# Redesigning a minibinder against hydroxymethylpyrimidine kinase

The target was hydroxymethylpyrimidine kinase from Rhodobacterales, with this sequence: MTVILAIGGTDSSGGAGISRDVTAAAQLGVMVRPVVTCVTAQTDQAVEAVHAVPTDLIGRQMQAALGDAKVGAVKIGMVGAGEVASAIAQMLEGCDLPVIFDPVIRASSGGMLSDKMGLSPIVTRAELVTPNLDEAAWLSGEKTEDLNRQALLVRGHGTCAVLVKGGHGAGENSCDVLFLGDRQLSFCGPRLTQSRRGTGCTLATYIACFRALGLDLPAACGRAREMVQDYISTGHEKSRL

The starting binder had 67 residues: GDWREVRRRVSPPDDPDDPDDFGGYLVVTFQRDNGTTIQFREPVPADFDPDDPEALARYREYLEDIA

The site comprised a target strand running from R183 to P190, the loop residue D182 just before it, and a helical surface from P218 to S233, preceded by L215 and D216. The binder's third strand paired with the target strand, with T37, Q39 and R41 making backbone hydrogen bonds to C188, S186 and Q184. Between these, binder I38 and F40 rested against target F187 and L185. Salt bridges joined binder E42 to target R183, and binder R32 to target E226. The binder's helix presented Y62, D65 and I66 to the region around target A219.

All structures here were predicted, and all outcomes came from scoring those modelled interfaces, not from measurement. Each variant was built on and compared with the parent sequence, meaning the best design up to that point. Residues numbered up to 67 belong to the binder, and higher numbers to the target.

## The paired strand and its flanks

The first variant combined T37->S, I38->V, Q39->T and D65->E. The three strand residues had met the target's C188, F187 and S186, respectively, while D65 lay against A219 and made a backbone hydrogen bond to R223. The predicted effect was positive, and all four edits entered the parent sequence. The strand kept those contacts, although T36 drew back from G189. E65 stayed on A219 but lost the hydrogen bond and approached the similarly charged D216. These contacts offered no clear reason for the gain. Threonine favors strands more than glutamine does, which may have helped, but no edit was tested alone.

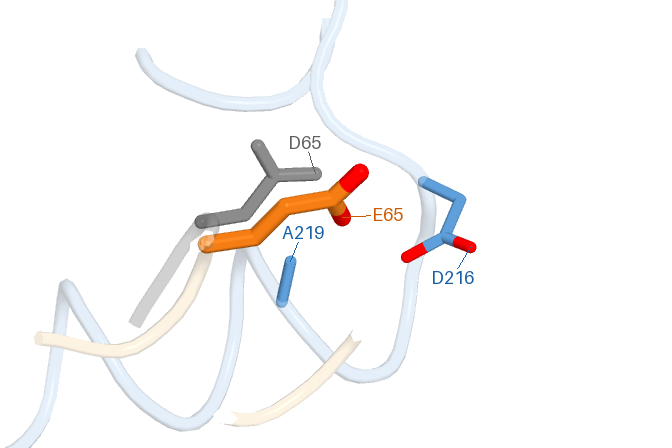
D65->E beside target D216 and A219, with the old side chain in gray, the new one in orange and target residues in blue. Each close-up shows one of several predicted models, with close polar atoms joined by dashes; only those that persist from model to model count as bonds in the text.

S37->D was paired with A67->G. S37 had hydrogen-bonded through its backbone to the target's C188, and A67 had only grazed R223. This variant was inferior by the score. D37 kept the backbone bond and T36 regained G189, while G67 made no lasting contact. Aspartate is a poor strand former and glycine adds flexibility, so either might have loosened the binder.

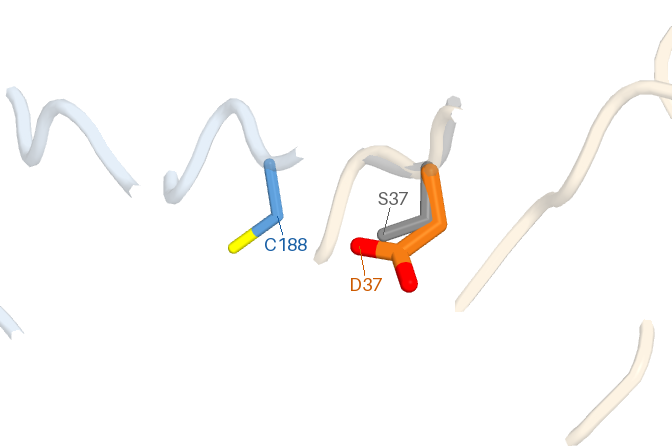
S37->D next to target C188.

R32->H and G35->Y altered the residue bridged to the target's E226 and a glycine that skirted C188, G189 and P190. Together they were predicted to impair binding. Y35 lay against P190, but H32 no longer held the target and E65 slipped off A219. Histidine is shorter than arginine and mostly neutral, and the new ring contact probably could not repay the lost salt bridge.

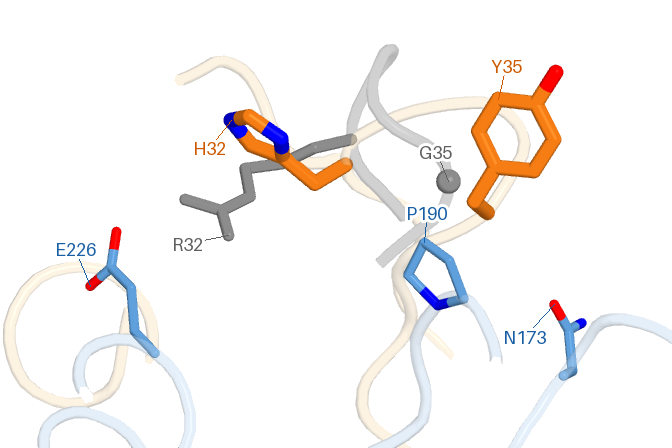
G35->Y and R32->H with target N173, P190 and E226.

The next variant carried F40->Y and I66->D. F40 had covered the target's L185, and I66 had sat against A219 and G222. The predicted effect was negative. Y40 still reached L185, but D66 lost its hold and E65 left A219 as well. Alanine and glycine present a shallow nonpolar surface that offers a carboxylate little, which probably loosened the helix's contact. A cost from the tyrosine hydroxyl could not be excluded.

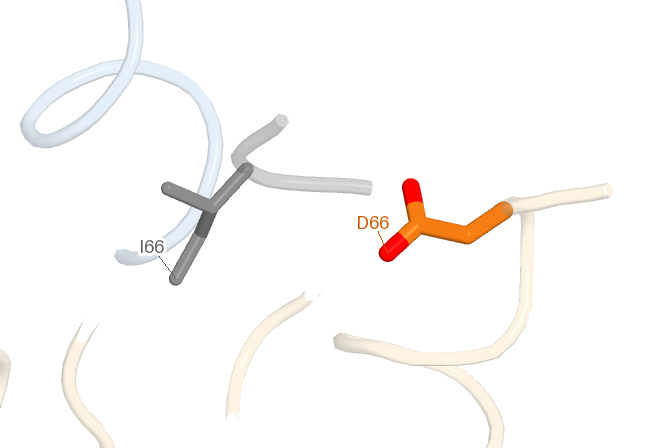
I66->D with the old binder superimposed on the new pose, where no target residue was near enough to draw.

T36->R came with R41->F. T36 had brushed the target's C188, G189, P190 and Q229, while R41 had lain along Q184 and bonded to its backbone. By the score, the pair was inferior to the parent sequence. Yet R36 formed salt bridges with E226 and D230 and leaned on Q229, F41 preserved both interactions with Q184, and Y62 reached L185. The contacts did not explain the decline.

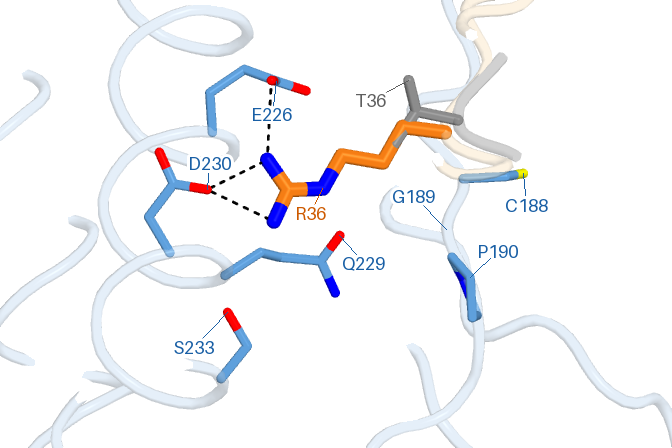
T36->R among target C188, G189, P190, E226, Q229, D230 and S233.

## The helix face and the binder's loop

D14->R changed a loop residue with no regular target partner, and Y62->F changed a helix residue that by now only skimmed D216. The variant was predicted to improve binding, and both edits were carried forward. R14 remained off the interface. F62 settled against the target's F187, P218 and A219, while E65 moved away from D216 and met L215. Removing the hydroxyl plausibly let the ring enter the nonpolar patch between the target's strand and helix, though the loop edit might have contributed indirectly.

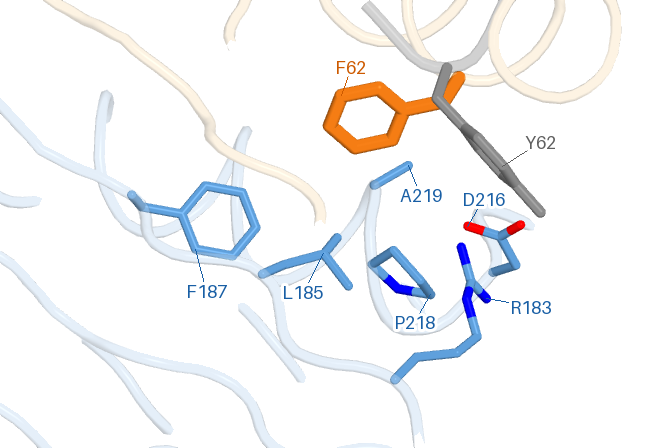
Y62->F with target R183, L185, F187, D216, P218 and A219.

S11->Q and R14->Q replaced two residues that had no persistent contact with the target. The predicted effect was neutral, and the parent sequence was retained. Neither glutamine engaged the target. Elsewhere, F62 added L185 and I66 added G222, while E65 lost L215. The result suggested that a positive charge at position 14 was dispensable.

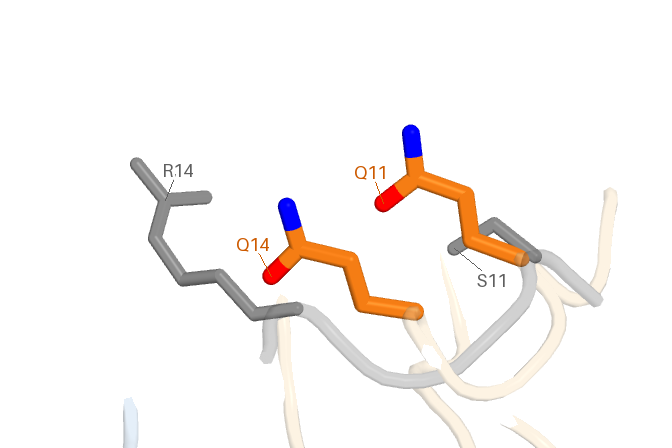
R14->Q and S11->Q with the old binder overlaid on the new pose and no target residue within drawing range.

R14->K revisited that loop position, alongside F62->V, which removed the ring lying on the target's F187, P218 and A219. The score was essentially unchanged, and the edits were not kept. K14 found no partner, and V62 held P218 and A219 without reaching F187. I66 traded A219 and R223 for G222, and the E42 salt bridge lapsed. A smaller nonpolar side chain apparently sufficed at position 62.

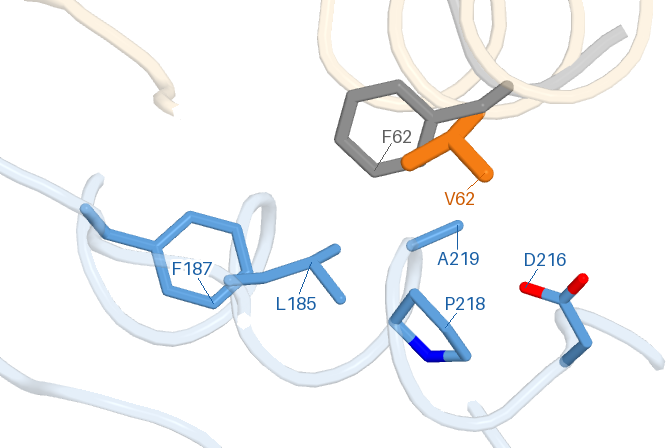
F62->V near target L185, F187, D216, P218 and A219.

## The strand's side chains

One variant brought together V38->L, T39->L, E42->R and F62->W. V38 and F62 had shared the target's F187, with F62 also on P218 and A219. T39 had paired with S186, and E42 had bridged to R183. The predicted effect was strongly negative. The binder could not be placed reliably, so no new contacts could be read. Arginine facing R183, the loss of two beta-branched strand residues and crowding by tryptophan were all possible causes.

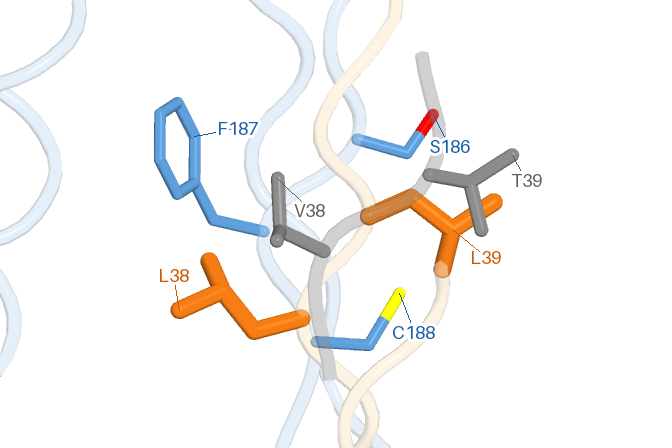
T39->L and V38->L near target S186, F187 and C188, with the variant superimposed on the earlier design's pose.

Another combined R32->M, F40->M, P43->L and E65->Y. The original residues had engaged the target's E226, L185, D182, and L215 with A219, respectively. It was far inferior by the score. M40 and Y65 kept their partners, but L43 hardly reached D182, and the salt bridges from positions 32 and 42 both disappeared. I66 also lost A219 and R223. Binder R58 gained a bridge to D182, at the price of lying against the positive R183. Losing the charge pairs at both ends of the interface probably contributed.

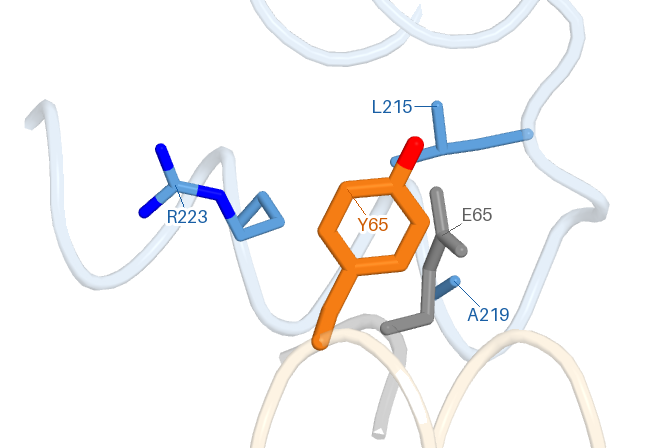
E65->Y beside target L215, A219 and R223.

F40->A and E42->K replaced the ring on the target's L185 and the acid paired with R183. They were predicted to impair binding severely, and the model gave no trustworthy arrangement of the complex. Alanine would leave much of L185 uncovered, and lysine would turn attraction to R183 into repulsion. Either could have been responsible.

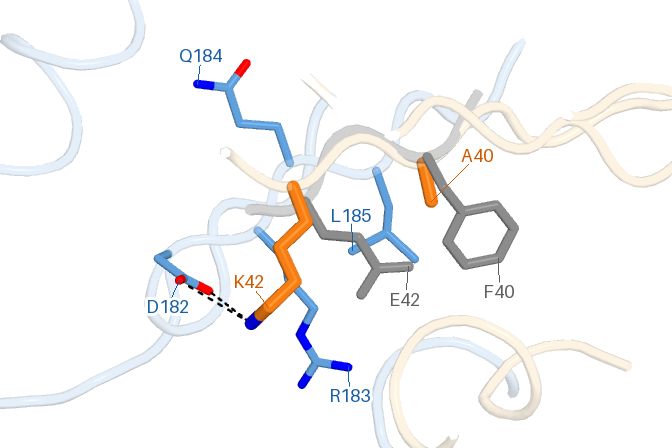
E42->K and F40->A with target D182, R183, Q184 and L185.

## The acidic patch and the neighboring helix contacts

D18->P was combined with T36->R. D18 lay in a loop without a target partner, and T36 still made only glancing contact with C188, G189, P190 and Q229. This variant was superior by the score and became the parent sequence. R36 again bridged to the target's E226 and D230 and lay against Q229, while P18 stayed off the interface. F62 gained L185, I66 gained G222 and E65 lost L215. A long cationic side chain seemed suited to the two acids, which cast suspicion on R41->F in the earlier pairing. However, the background had changed, and proline may have helped by stiffening the loop.

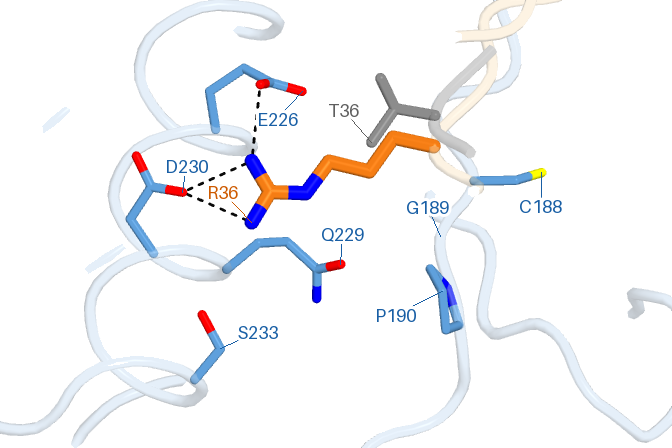
T36->R with target E226, Q229 and D230, together with C188, G189, P190 and S233.

R32->E and F62->Y changed the other arginine paired with the target's E226 and the ring that now touched L185, F187, P218 and A219. The predicted effect was negative. E32 made no lasting contact, and R36 lost Q229 and D230. Y62 hydrogen-bonded to D216 and kept P218 but gave up the other three partners, while E65 left A219 and neared D216. An acid was probably unwelcome near E226, and the hydroxyl may have drawn the ring away from the nonpolar patch.

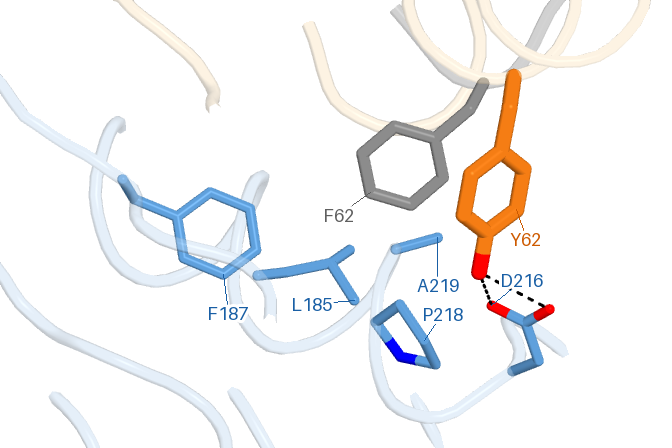
F62->Y with target L185, F187, D216, P218 and A219.

D51->E and P53->E altered loop residues that had not engaged the target. Predicted binding was about the same, so the parent sequence stood. Neither glutamate found a partner, consistent with this loop lying outside the interface.

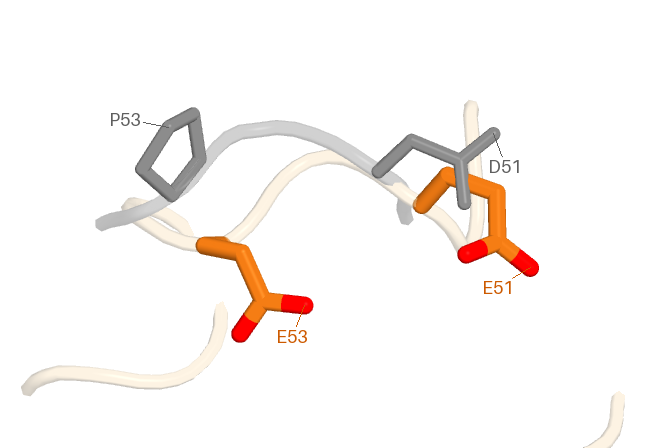
D51->E and P53->E, with no target residue close enough to be shown.

Y25->F accompanied E65->I. Y25 had been at the fringe of the target's D182, and E65 had rested on A219. The predicted effect was negligible, and neither edit was adopted. F25 remained marginal, and I65 touched L215 in place of A219. Position 65 apparently did not require an acid, as one modest contact replaced another.

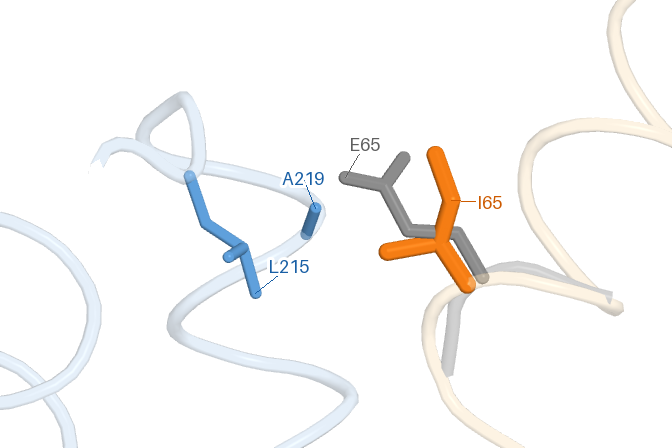
E65->I beside target L215 and A219.

## The binder's sheet

Y25->F next appeared with R32->A, F40->S and E42->H. Y25 had grazed the target's D182, R32 and E42 had bridged to E226 and R183, and F40 had covered L185. The score marked this variant as greatly inferior, and its placement was too uncertain to assign contacts. Since Y25->F had been tolerated before, the likelier cause was removing two charged partners and a large nonpolar side chain at once.

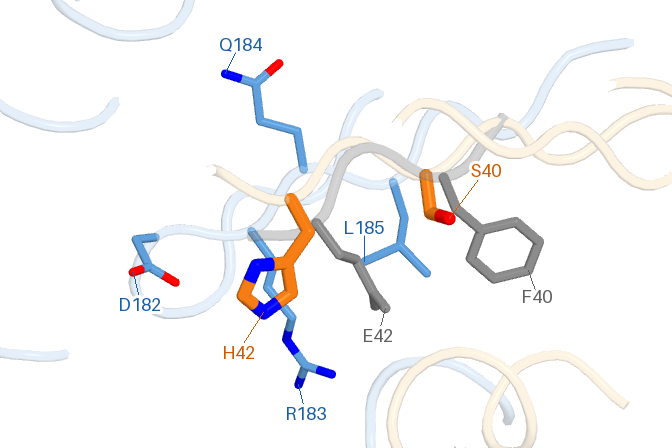
E42->H and F40->S near target D182, R183, Q184 and L185.

S37->T and E42->D changed the residues paired with the target's C188 backbone and R183 side chain. They were predicted to leave binding much as it was, and were not carried forward. T37 kept the backbone bond, and D42 kept both its contact and its salt bridge with R183, although F62 lost L185 and F187. Charge seemed to matter more than length at position 42.

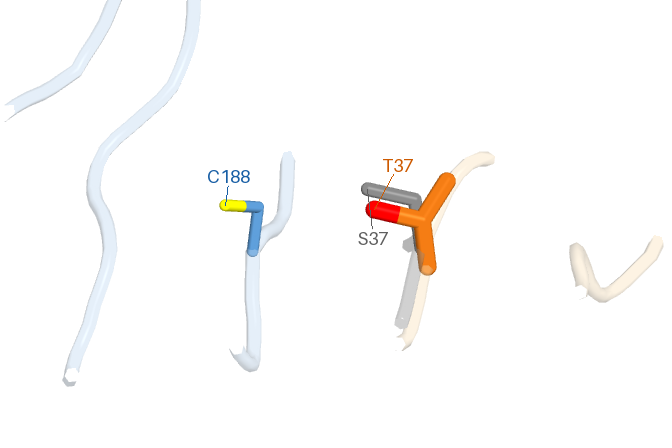
S37->T next to target C188.

Y25->D and V38->D replaced a residue at the margin of the target's D182 and the valine set against F187. The variant was predicted to impair binding sharply, and no dependable pose emerged. D38 would press a charge against an aromatic ring, D25 could repel D182, and both aspartates might destabilize the binder's sheet.

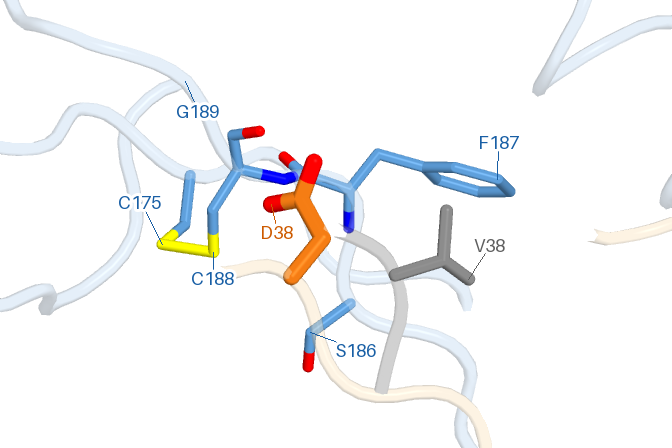
V38->D near target C175, S186, F187, C188 and G189, with the variant overlaid on the earlier design's pose.

## What the target favored

The best design carried D14->R, D18->P, T36->R, T37->S, I38->V, Q39->T, Y62->F and D65->E. It was far superior to the start by the score, and its interface was predicted with confidence. Its sequence was: GDWREVRRRVSPPRDPDPPDDFGGYLVVTFQRDNGRSVTFREPVPADFDPDDPEALARYREFLEEIA

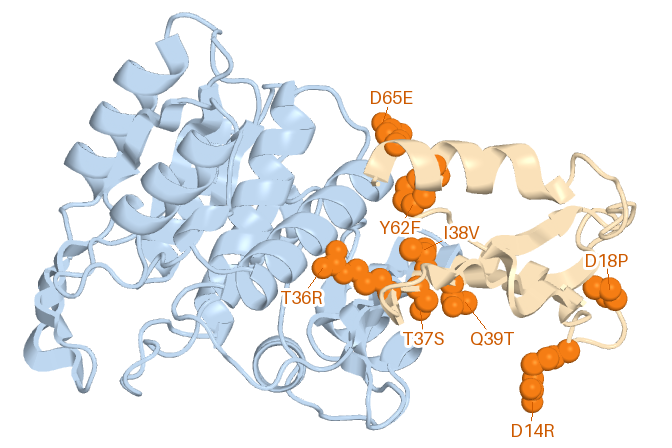
The whole final complex, with the target in pale blue, the binder in pale orange and the side chains that differed from the start as orange spheres.

Because edits always came in groups, the preferences at single positions remained inferences. The predictions favored a binder strand paired through positions 37, 39 and 41 with the target's C188, S186 and Q184, with serine or threonine serving at 37. They favored a beta-branched nonpolar residue at 38 against F187 and phenylalanine at 40 over L185. On the binder's helix, they favored phenylalanine or valine at 62 against P218 and A219, and isoleucine at 66 against A219, G222 and R223. Position 65 accepted glutamate or isoleucine, and loop positions 11, 14, 51 and 53 tolerated the changes tried.

Complementary charges flanked this nonpolar center, with an acid at 42 for the target's R183, and arginines at 32 and 36 for E226 and D230. The predictions argued against losing R32, replacing the acid at 42 with a basic residue, shrinking F40, or placing aspartate in the paired strand at 37 or 38 or on the helix at 66. Tyrosine at 62 also appeared less suitable than phenylalanine, even when it made a hydrogen bond.